# Editing an antibody against Fibrobacter stage V sporulation protein G

A histidine sits in a loop of the target, stage V sporulation protein G from Fibrobacter, where it hydrogen-bonds to the backbone of an antibody Fv. All structures and binding effects described here are computed, not measured.

Target: MNYMTMKKAELVAKINELESSINNGNKAAAFDCLSVTNVQVFPFKEGPSIGHMKGLAVVVLNDQMMIRGLRIMDGENGLYVGYPNDPFYKGEDFRCICNPITRLLREHIETCVLEKYQAAIAA

Starting antibody: VH: QVQLVQSGAEVKKPGASVKVSCKASGYTFTKYVVEWVRQAPRQGLEWMGEIYSVEDFPRLNQKFKDRVTMTRDTSTSTVYMELSSLRSEDTAVYYCARASLMEPDLYWGQGTLVTVSS VL: DIVMTQTPLSLSVTPGQPASISCRSSQSLRGSKGKNYLYWYLHKPGQPPQLLIYEASKRFSGVPDRFSGSGSGTDFTLKISRVEAEDVGVYYCMQGGSEQKTFGGGTKVEIK

Predicted structure:
């Protein structure tokens, strides 16, 4: 849930819910917004059969969940992030084993990963 | 130098499976990708998929993803490709190639002929 | 999947004469910094595929300078300035601009 899109009454109700959870020692209510808290990138060098994949990345969400196997890829409109394929999915289309399902989270992860990537190749 | 040695030729019946190995020997680099390509007599070159040394899951040609598995054994520097539910059109020479992620190095295995006949 | 279309399907070339092979992709293979993820291979029977050109125009190590690649976006060309007997085989373009690598249909080059 993105707090920036909530109406005032919804925000007040959410604040009260979170405060109650904290008072009861329950940290689980703090899962209202996912954010990237750590990024590690593994840039590749130029090579004869690598193609458009420029590196791999790992992200950590809320210091609690790690996603490995993110791909940094080069397209005509810039670098973008691909998500790990589900190796057990047998359908005719592509399916990731995990991926963001909201635009805002996808954009947030991509920004964090690509900023780290650019810094790594500049060094 | 790196040398890639693939397992020997196989003759299979339709519906069976084949597992082809590709072993690297000599000085080997640790950050690599292994590509699998096949050459059927009438269909040209076809990409089967690839596996990167730095991740656990291969990228597979969608055409084969319900029939192909790729795995690696880092202790023996060996990558495997297994193709199941074989059909006569899977008769081909299967090649592995190993490319460095850090240097412009590319090495090929000698090829493995797989023949599927009734 | 990106479809790769090669022309011609075959060439008969007099030794010492030039040859030109065209490859067209259904989608752009260009990256953000002008790289083109297009590769040229030569396949001779009984041998592994031989990489000639990577990233559209870069000659792989050990490949003679009579081979050159050019093109951008969706249209690419492999040129052989003077065809020699050892150049006989089937030439393939391959795209690495998507997660699904694909080959063209091939161009057979023969000596007259």
């Amino acid at each position: 849930m993105n707090y920036m899109t909530m109406k005032k009454a919804e925000l007040v109700a959410k604040i009260n819910e979170l405060e109650s959870s904290i008072n009861n020692g329950n940290k689980a209510a703090a899962f209202d917004c996912l954010s990237v808290t750590n990024v590690q990138v593994f840039p590749f060098k130029e090579g004869p059969s690598i193609g458009h994949m420029k590196g791999l990345a790992v992200v950590v969400l809320n210091d609690q969940m790690m996603i490995r196997g993110l791909r940094i890829m080069d397209g005509e409109n810039g670098l973008y992030v691909g998500y790990p394929n589900d190796p057990f999915y047998k359908g005719e289309d592509f399916r990731c084993i995990c991926n963001p399902i909201t635009r805002l989270l996808r954009e947030h992860i991509e920004t964090c990963v690509l900023e780290k990537y650019q810094a790594a190749i500049a060094a | 130098q790196v040398q890639l040695v693939q397992s020997g030729a196989e003759v299979k019946k339709p519906g069976a499976s084949v597992k082809v190995s590709c072993k690297a020997s000599g000085y080997t680099f640790t950050k690599y990708v292994v590509e699998w390509v096949r050459q059927a007599p009438r269909q040209g070159l076809e990409w089967m998929g690839e596996i990167y040394s730095v991740e656990d899951f291969p990228r597979l040609n969608q055409k084969f993803k319900d029939r192909v598995t790729m795995t690696r054994d880092t202790s023996t520097s060996t990558v495997y490709m297994e193709l199941s539910s074989l059909r006569s059109e899977d008769t081909a020479v299967y090649y592995c190639a190993r490319a460095s992620l850090m240097e412009p190095d590319l090495y090929w295995g000698q090829g493995t002929l797989v023949t599927v006949s009734s | 999947d990106i479809v790769m279309t090669q022309t011609p399907l075959s060439l008969s070339v007099t030794p010492g004469q030039p040859a030109s092979i065209s490859c067209r992709s259904s989608q752009s293979l260009r990256g953000s910094k002008g790289k083109n993820y297009l590769y040229w291979y030569l396949h001779k029977p009984g041998q592994p595929p031989q990489l000639l050109i990577y990233e559209a125009s870069k000659r792989f190590s050990g490949v003679p300078d009579r081979f050159s690649g050019s093109g951008s976006g969706t249209d690419f060309t492999l040129k052989i300035s003077r065809v020699e007997a050892e150049d006989v085989g089937v030439y393939y373009c391959m795209q690495g601009g998507s997660e699904q690598k694909t080959f063209g249909g091939g161009t057979k080059v023969e000596i007259k």

Antibody residues are marked VH or VL and numbered sequentially along each chain. Unmarked residues, like that histidine, His52, belong to the target. Each round edits the parent sequence, the best design so far, and is compared with it.

## VL S28Y + VL S98R

VL Ser28 in CDR-L1 hydrogen-bonds to Glu76, and VL Ser98 in CDR-L3 grazes His52. Should this pair be considered a gain-of-binding variant?

No, it is predicted to lose binding and is dropped. VL Tyr28 makes no lasting contact, VL Arg98 still only grazes His52, and VH Lys65 loses Lys90 and Gly91. The larger side chains seem to add bulk without finding partners.

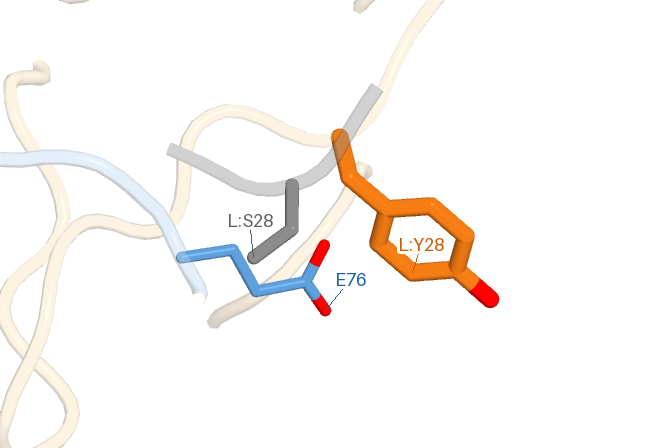
VL S28Y beside Glu76, with the old side chain gray, the new one orange and the target blue. Here and below, any dashes link polar atoms that lie close in one sampled model; only those that persist from model to model count as bonds in the text.

## VH E55R + VL Y37H

VH Glu55 in CDR-H2 brushes Leu56 and Gly69. VL Tyr37 in CDR-L1 nestles against Gly51, His52, Lys54 and Asp74, hydrogen-bonding to Lys54 and Asp74. What would you expect from these edits?

Expect weaker binding, so the parent sequence stays. VL His37 keeps the Asp74 bond but loses Lys54, while VH Arg55 brings positive charge near Arg68. Shorter reach and charge repulsion could both contribute.

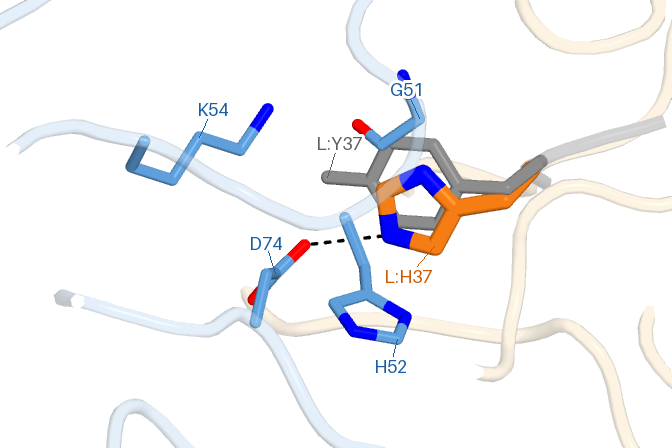
VL Y37H with target Gly51, His52, Lys54 and Asp74.

## VH L106S + VL S98N

VH Leu106 in CDR-H3 lightly touches Pro48 and Ser49, as VL Ser98 does His52. Would the antibody bind better or worse after these edits?

Worse, the prediction says, and neither is kept. VH Ser106 has no stable contact, VL Asn98 adds none, and the bond from VL Ser28 to Glu76 disappears. The leucine may support its loop, but the contacts give no clear explanation.

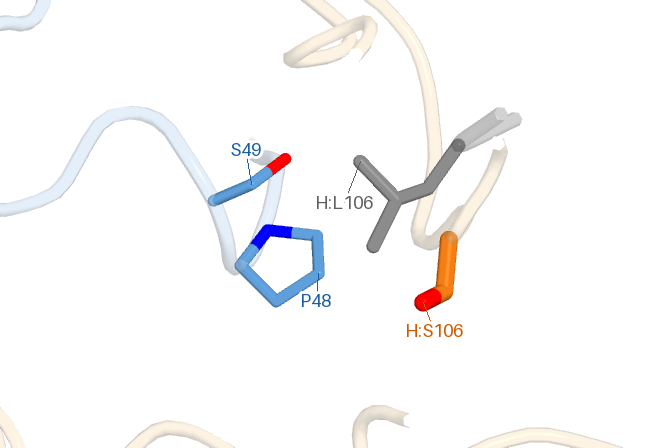
VH L106S with target Pro48 and Ser49.

## VH F29S + VH Y52F

VH Phe29 in CDR-H1 has no regular target partner, while VH Tyr52 in CDR-H2 rests against Phe44 and Met53. Does this variant gain or lose affinity?

It gains predicted affinity and becomes the parent sequence. VH Phe52 keeps those partners and takes over Leu56 from VH Val54, although VL Ser28 loses its Glu76 bond. Removing the hydroxyl plausibly suits this hydrophobic patch. VH Ser29 stays unengaged but could act indirectly.

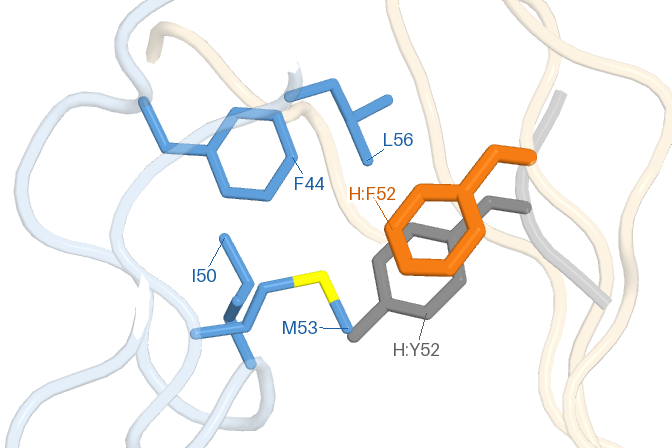
VH Y52F with target Phe44, Ile50, Met53 and Leu56.

## VH D105I + VL Y37L

VH Asp105 in CDR-H3 skims Pro48, and VL Tyr37 still hydrogen-bonds to Lys54 and Asp74. What do these edits do to the strength of the complex?

They greatly weaken the modelled complex and are discarded. VL Leu37 retains Gly51 and His52 but loses Lys54 and Asp74, having no polar group to offer them. That is the likely cost, though VH Ile105, still skimming Pro48, may share the blame.

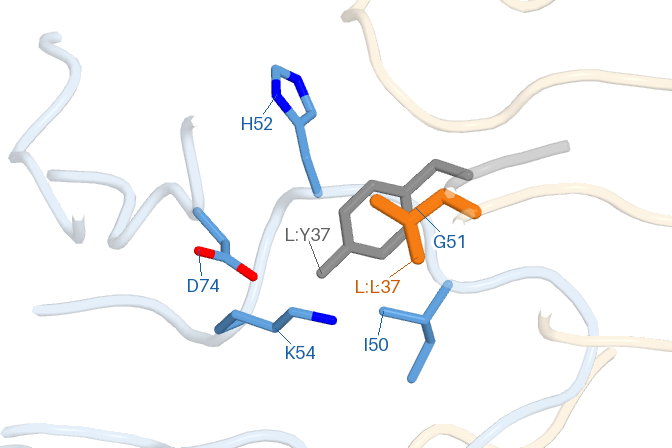
VL Y37L with target Gly51, His52, Lys54 and Asp74.

## VH S100D + VH M102N

In CDR-H3, VH Ser100 just reaches Ile50 and VH Met102 lies against Lys45. Is this a gain-of-binding variant?

No, predicted binding is about the same, and the parent sequence stands. VH Asp100 remains marginal, and VH Asn102 only brushes Pro43 and Lys45. The methionine's packing may therefore matter little.

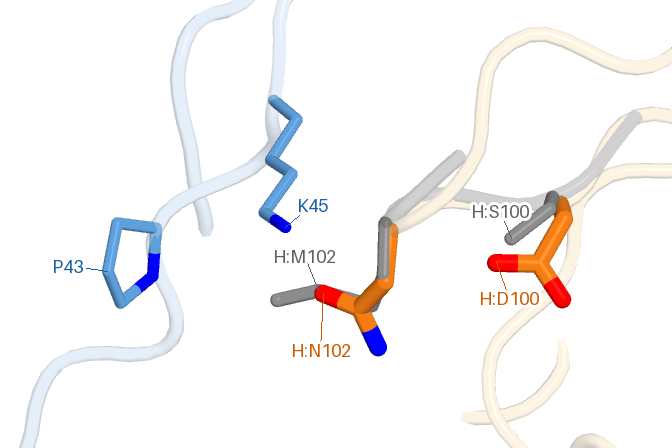
VH S100D + VH M102N with target Pro43 and Lys45.

## VL Y54V + VL Q100F

The framework residue VL Tyr54 leans on Glu46 and Pro48, and VL Gln100 in CDR-L3 on Phe94. What should we expect after replacing them?

Expect roughly unchanged binding, with neither edit carried forward. VL Val54 merely grazes Pro48, as VL Phe100 does Asn85 and Phe94, and VL Tyr39 loses its bond to Gly51. The contacts do not explain why this thinner interface is tolerated.

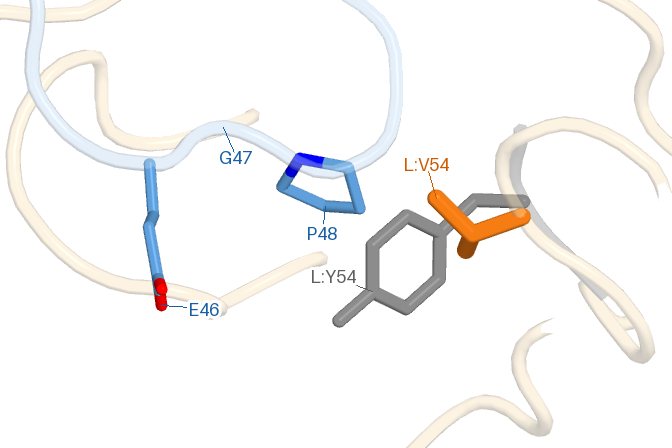
VL Y54V with target Glu46, Gly47 and Pro48.

## VL R30W + VL S98R

VL Arg30 in CDR-L1 forms a salt bridge with Glu76, and VL Ser98 sits at the edge of His52. Would binding be better or worse?

Neither, it is predicted to be similar, so the parent sequence remains. VL Trp30 lies against Glu76, and VL Arg98 stays peripheral. VL Glu99 gains a hydrogen bond to Asn85 while VL Tyr39 loses its bond to Gly51. The gains may offset the losses.

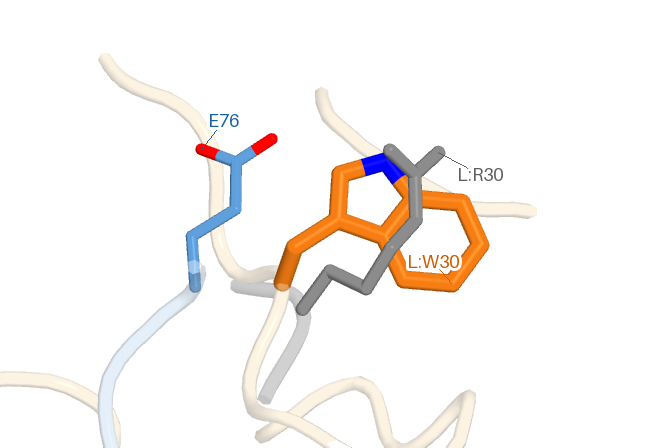
VL R30W with target Glu76.

## VH F57Y + VL S28A

VH Phe57 in CDR-H2 contacts Gly69 and Pro84, and its backbone hydrogen-bonds to Arg71. VL Ser28 now only skims Glu76. Does the variant gain or lose affinity?

Neither; computed affinity is about level, and the edits are set aside. Neither new residue holds a steady contact, suggesting that the old interactions are dispensable here.

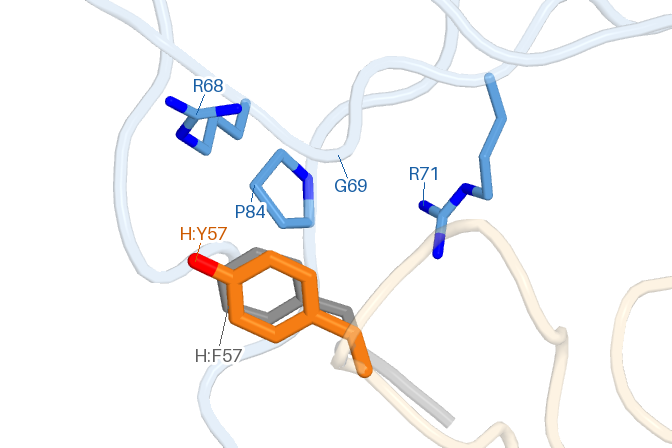
VH F57Y with target Arg68, Gly69, Arg71 and Pro84.

## VH P58I

VH Pro58 in CDR-H2 makes only glancing contact with Arg71. What does isoleucine do to the strength of the complex?

It strengthens the predicted complex and joins the parent sequence. VH Ile58 has no persistent target contact, but its neighbours change partners. VH Val54 gains Phe42 and Leu56, VH Glu55 gains Phe42, and VH Arg59 no longer sits near the like-charged Arg71. VH Phe57 gives up Pro84 and its Arg71 bond. Proline restricts the backbone, so replacing it probably lets the loop settle onto the target's hydrophobic strands.

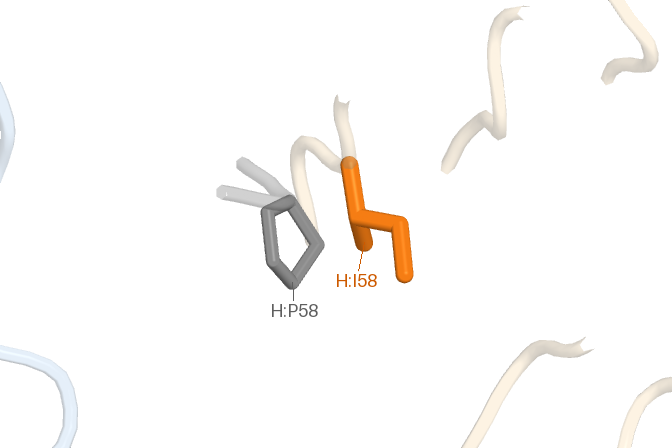
VH P58I, with no target residue near enough to draw.

## VH A99G + VH L101V

In CDR-H3, VH Ala99 brushes Ser49, while VH Leu101 meets Phe44 and shares a backbone hydrogen bond with Lys45. Should this count as a gain-of-binding variant?

Yes, it gains predicted binding, and both edits carry forward. VH Val101 keeps the leucine's interactions and adds Ile50, and VH Gly99 still brushes Ser49. VL Tyr39 switches its hydrogen bond from the backbone of Gly51 to that of Ile50. Smaller residues may fit this target loop more snugly, though neither edit can be credited alone.

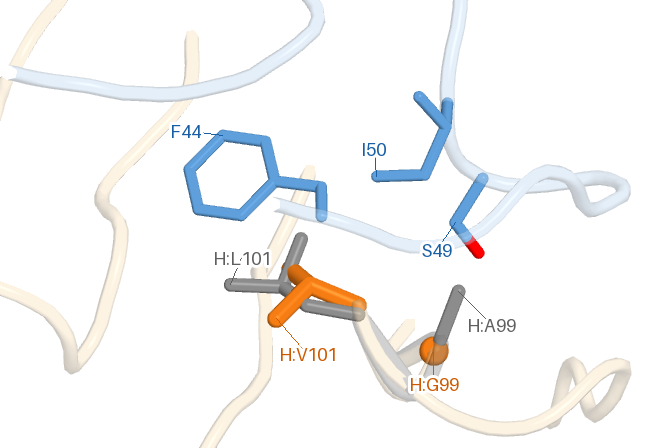
VH A99G + VH L101V with target Phe44, Ser49 and Ile50.

## VH E55L + VL E99S

VH Glu55 now contacts Phe42 and Leu56 and forms a salt bridge with Arg68. VL Glu99 in CDR-L3 pairs with Arg71 and rests on Met73. What would you expect without these charges?

Expect about the same binding, leaving the parent sequence unchanged. Both salt bridges go, and VL Ser99 only grazes His52 and Phe94. VH Leu55 keeps Phe42 and Leu56 and adds Val58, so hydrophobic contact may compensate.

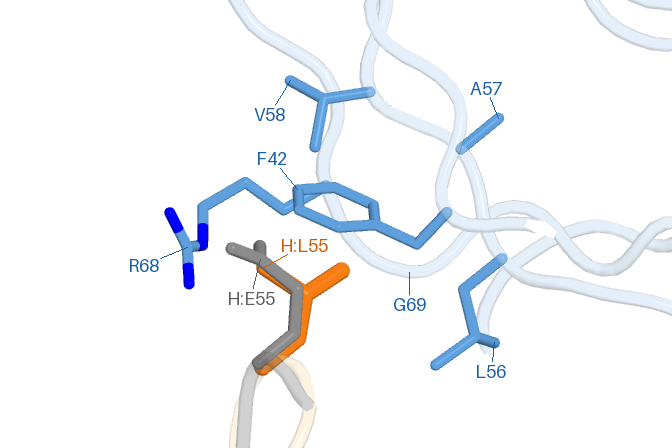
VH E55L with target Phe42, Leu56, Val58 and Arg68.

## VH R59I + VL G31K

VH Arg59 in CDR-H2 hydrogen-bonds to His52 and lies along Met53. VL Gly31 in CDR-L1 skirts Asp74, Gly75 and Glu76. Would the antibody bind better or worse?

Neither, modelled binding is similar, and the edits are not kept. VH Ile59 holds Met53 without the His52 bond, and VL Ser98 also loses a backbone bond to His52. VL Lys31 settles against Asp74 and Gly75, perhaps making up the difference.

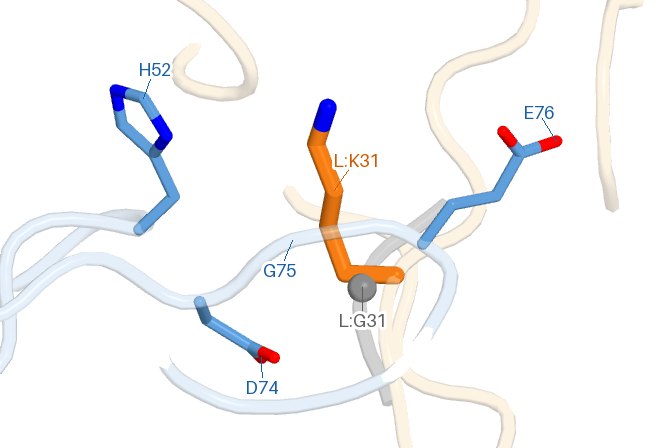
VL G31K with target His52, Asp74, Gly75 and Glu76.

## VH R59Y + VL G96N

VH Arg59 engages His52 and Met53, and VL Gly96 in CDR-L3 bonds backbone to backbone with His52. Does this variant gain or lose affinity?

It loses predicted affinity and is rejected. VH Tyr59 leaves its old partners to hydrogen-bond with Asn85, while VL Asn96 keeps the backbone bond and adds Gly51. Since isoleucine retains Met53 in the previous round, losing that contact may be the cost, though replacing the glycine could also strain CDR-L3.

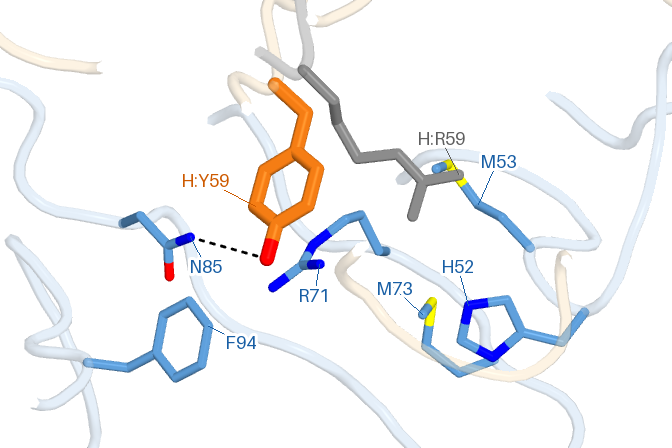
VH R59Y with target His52, Met53, Arg71 and Asn85.

## The resulting design

The best design carries VH F29S + Y52F + P58I + A99G + L101V with VL unchanged, and is predicted to bind far better than the starting antibody.

Final antibody: VH: QVQLVQSGAEVKKPGASVKVSCKASGYTSTKYVVEWVRQAPRQGLEWMGEIFSVEDFIRLNQKFKDRVTMTRDTSTSTVYMELSSLRSEDTAVYYCARGSVMEPDLYWGQGTLVTVSS VL: DIVMTQTPLSLSVTPGQPASISCRSSQSLRGSKGKNYLYWYLHKPGQPPQLLIYEASKRFSGVPDRFSGSGSGTDFTLKISRVEAEDVGVYYCMQGGSEQKTFGGGTKVEIK

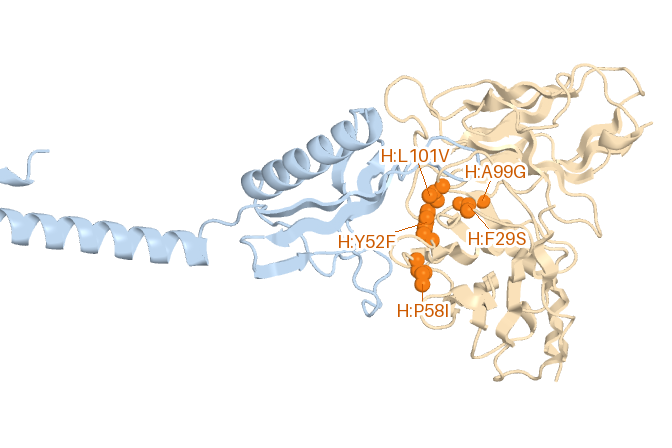
The whole final complex, with the target pale blue, the antibody pale orange and the changed side chains as orange spheres.

## What this target wants

The predictions favor hydrophobic VH side chains against Phe42, Phe44, Ile50, Met53 and Leu56, supplied by VH Phe52, VH Val54 and VH Val101. They also prefer isoleucine over proline at VH position 58 and, as a pair, smaller residues at VH positions 99 and 101.

From VL they favor polar recognition, above all VL Tyr37 reaching both Lys54 and Asp74. In the final model, the CDR-L3 backbone holds His52, VL Ser32 bonds to Asp74, and VL Lys35 and VL Lys58 pair with Glu46. The salt bridges to Arg68, Arg71 and Glu76 appear exchangeable.

The predictions argue against shortening VL Tyr37, putting positive charge beside Arg68, or giving VH position 59 a side chain that abandons Met53. Each warning comes from paired edits, so it remains an inference.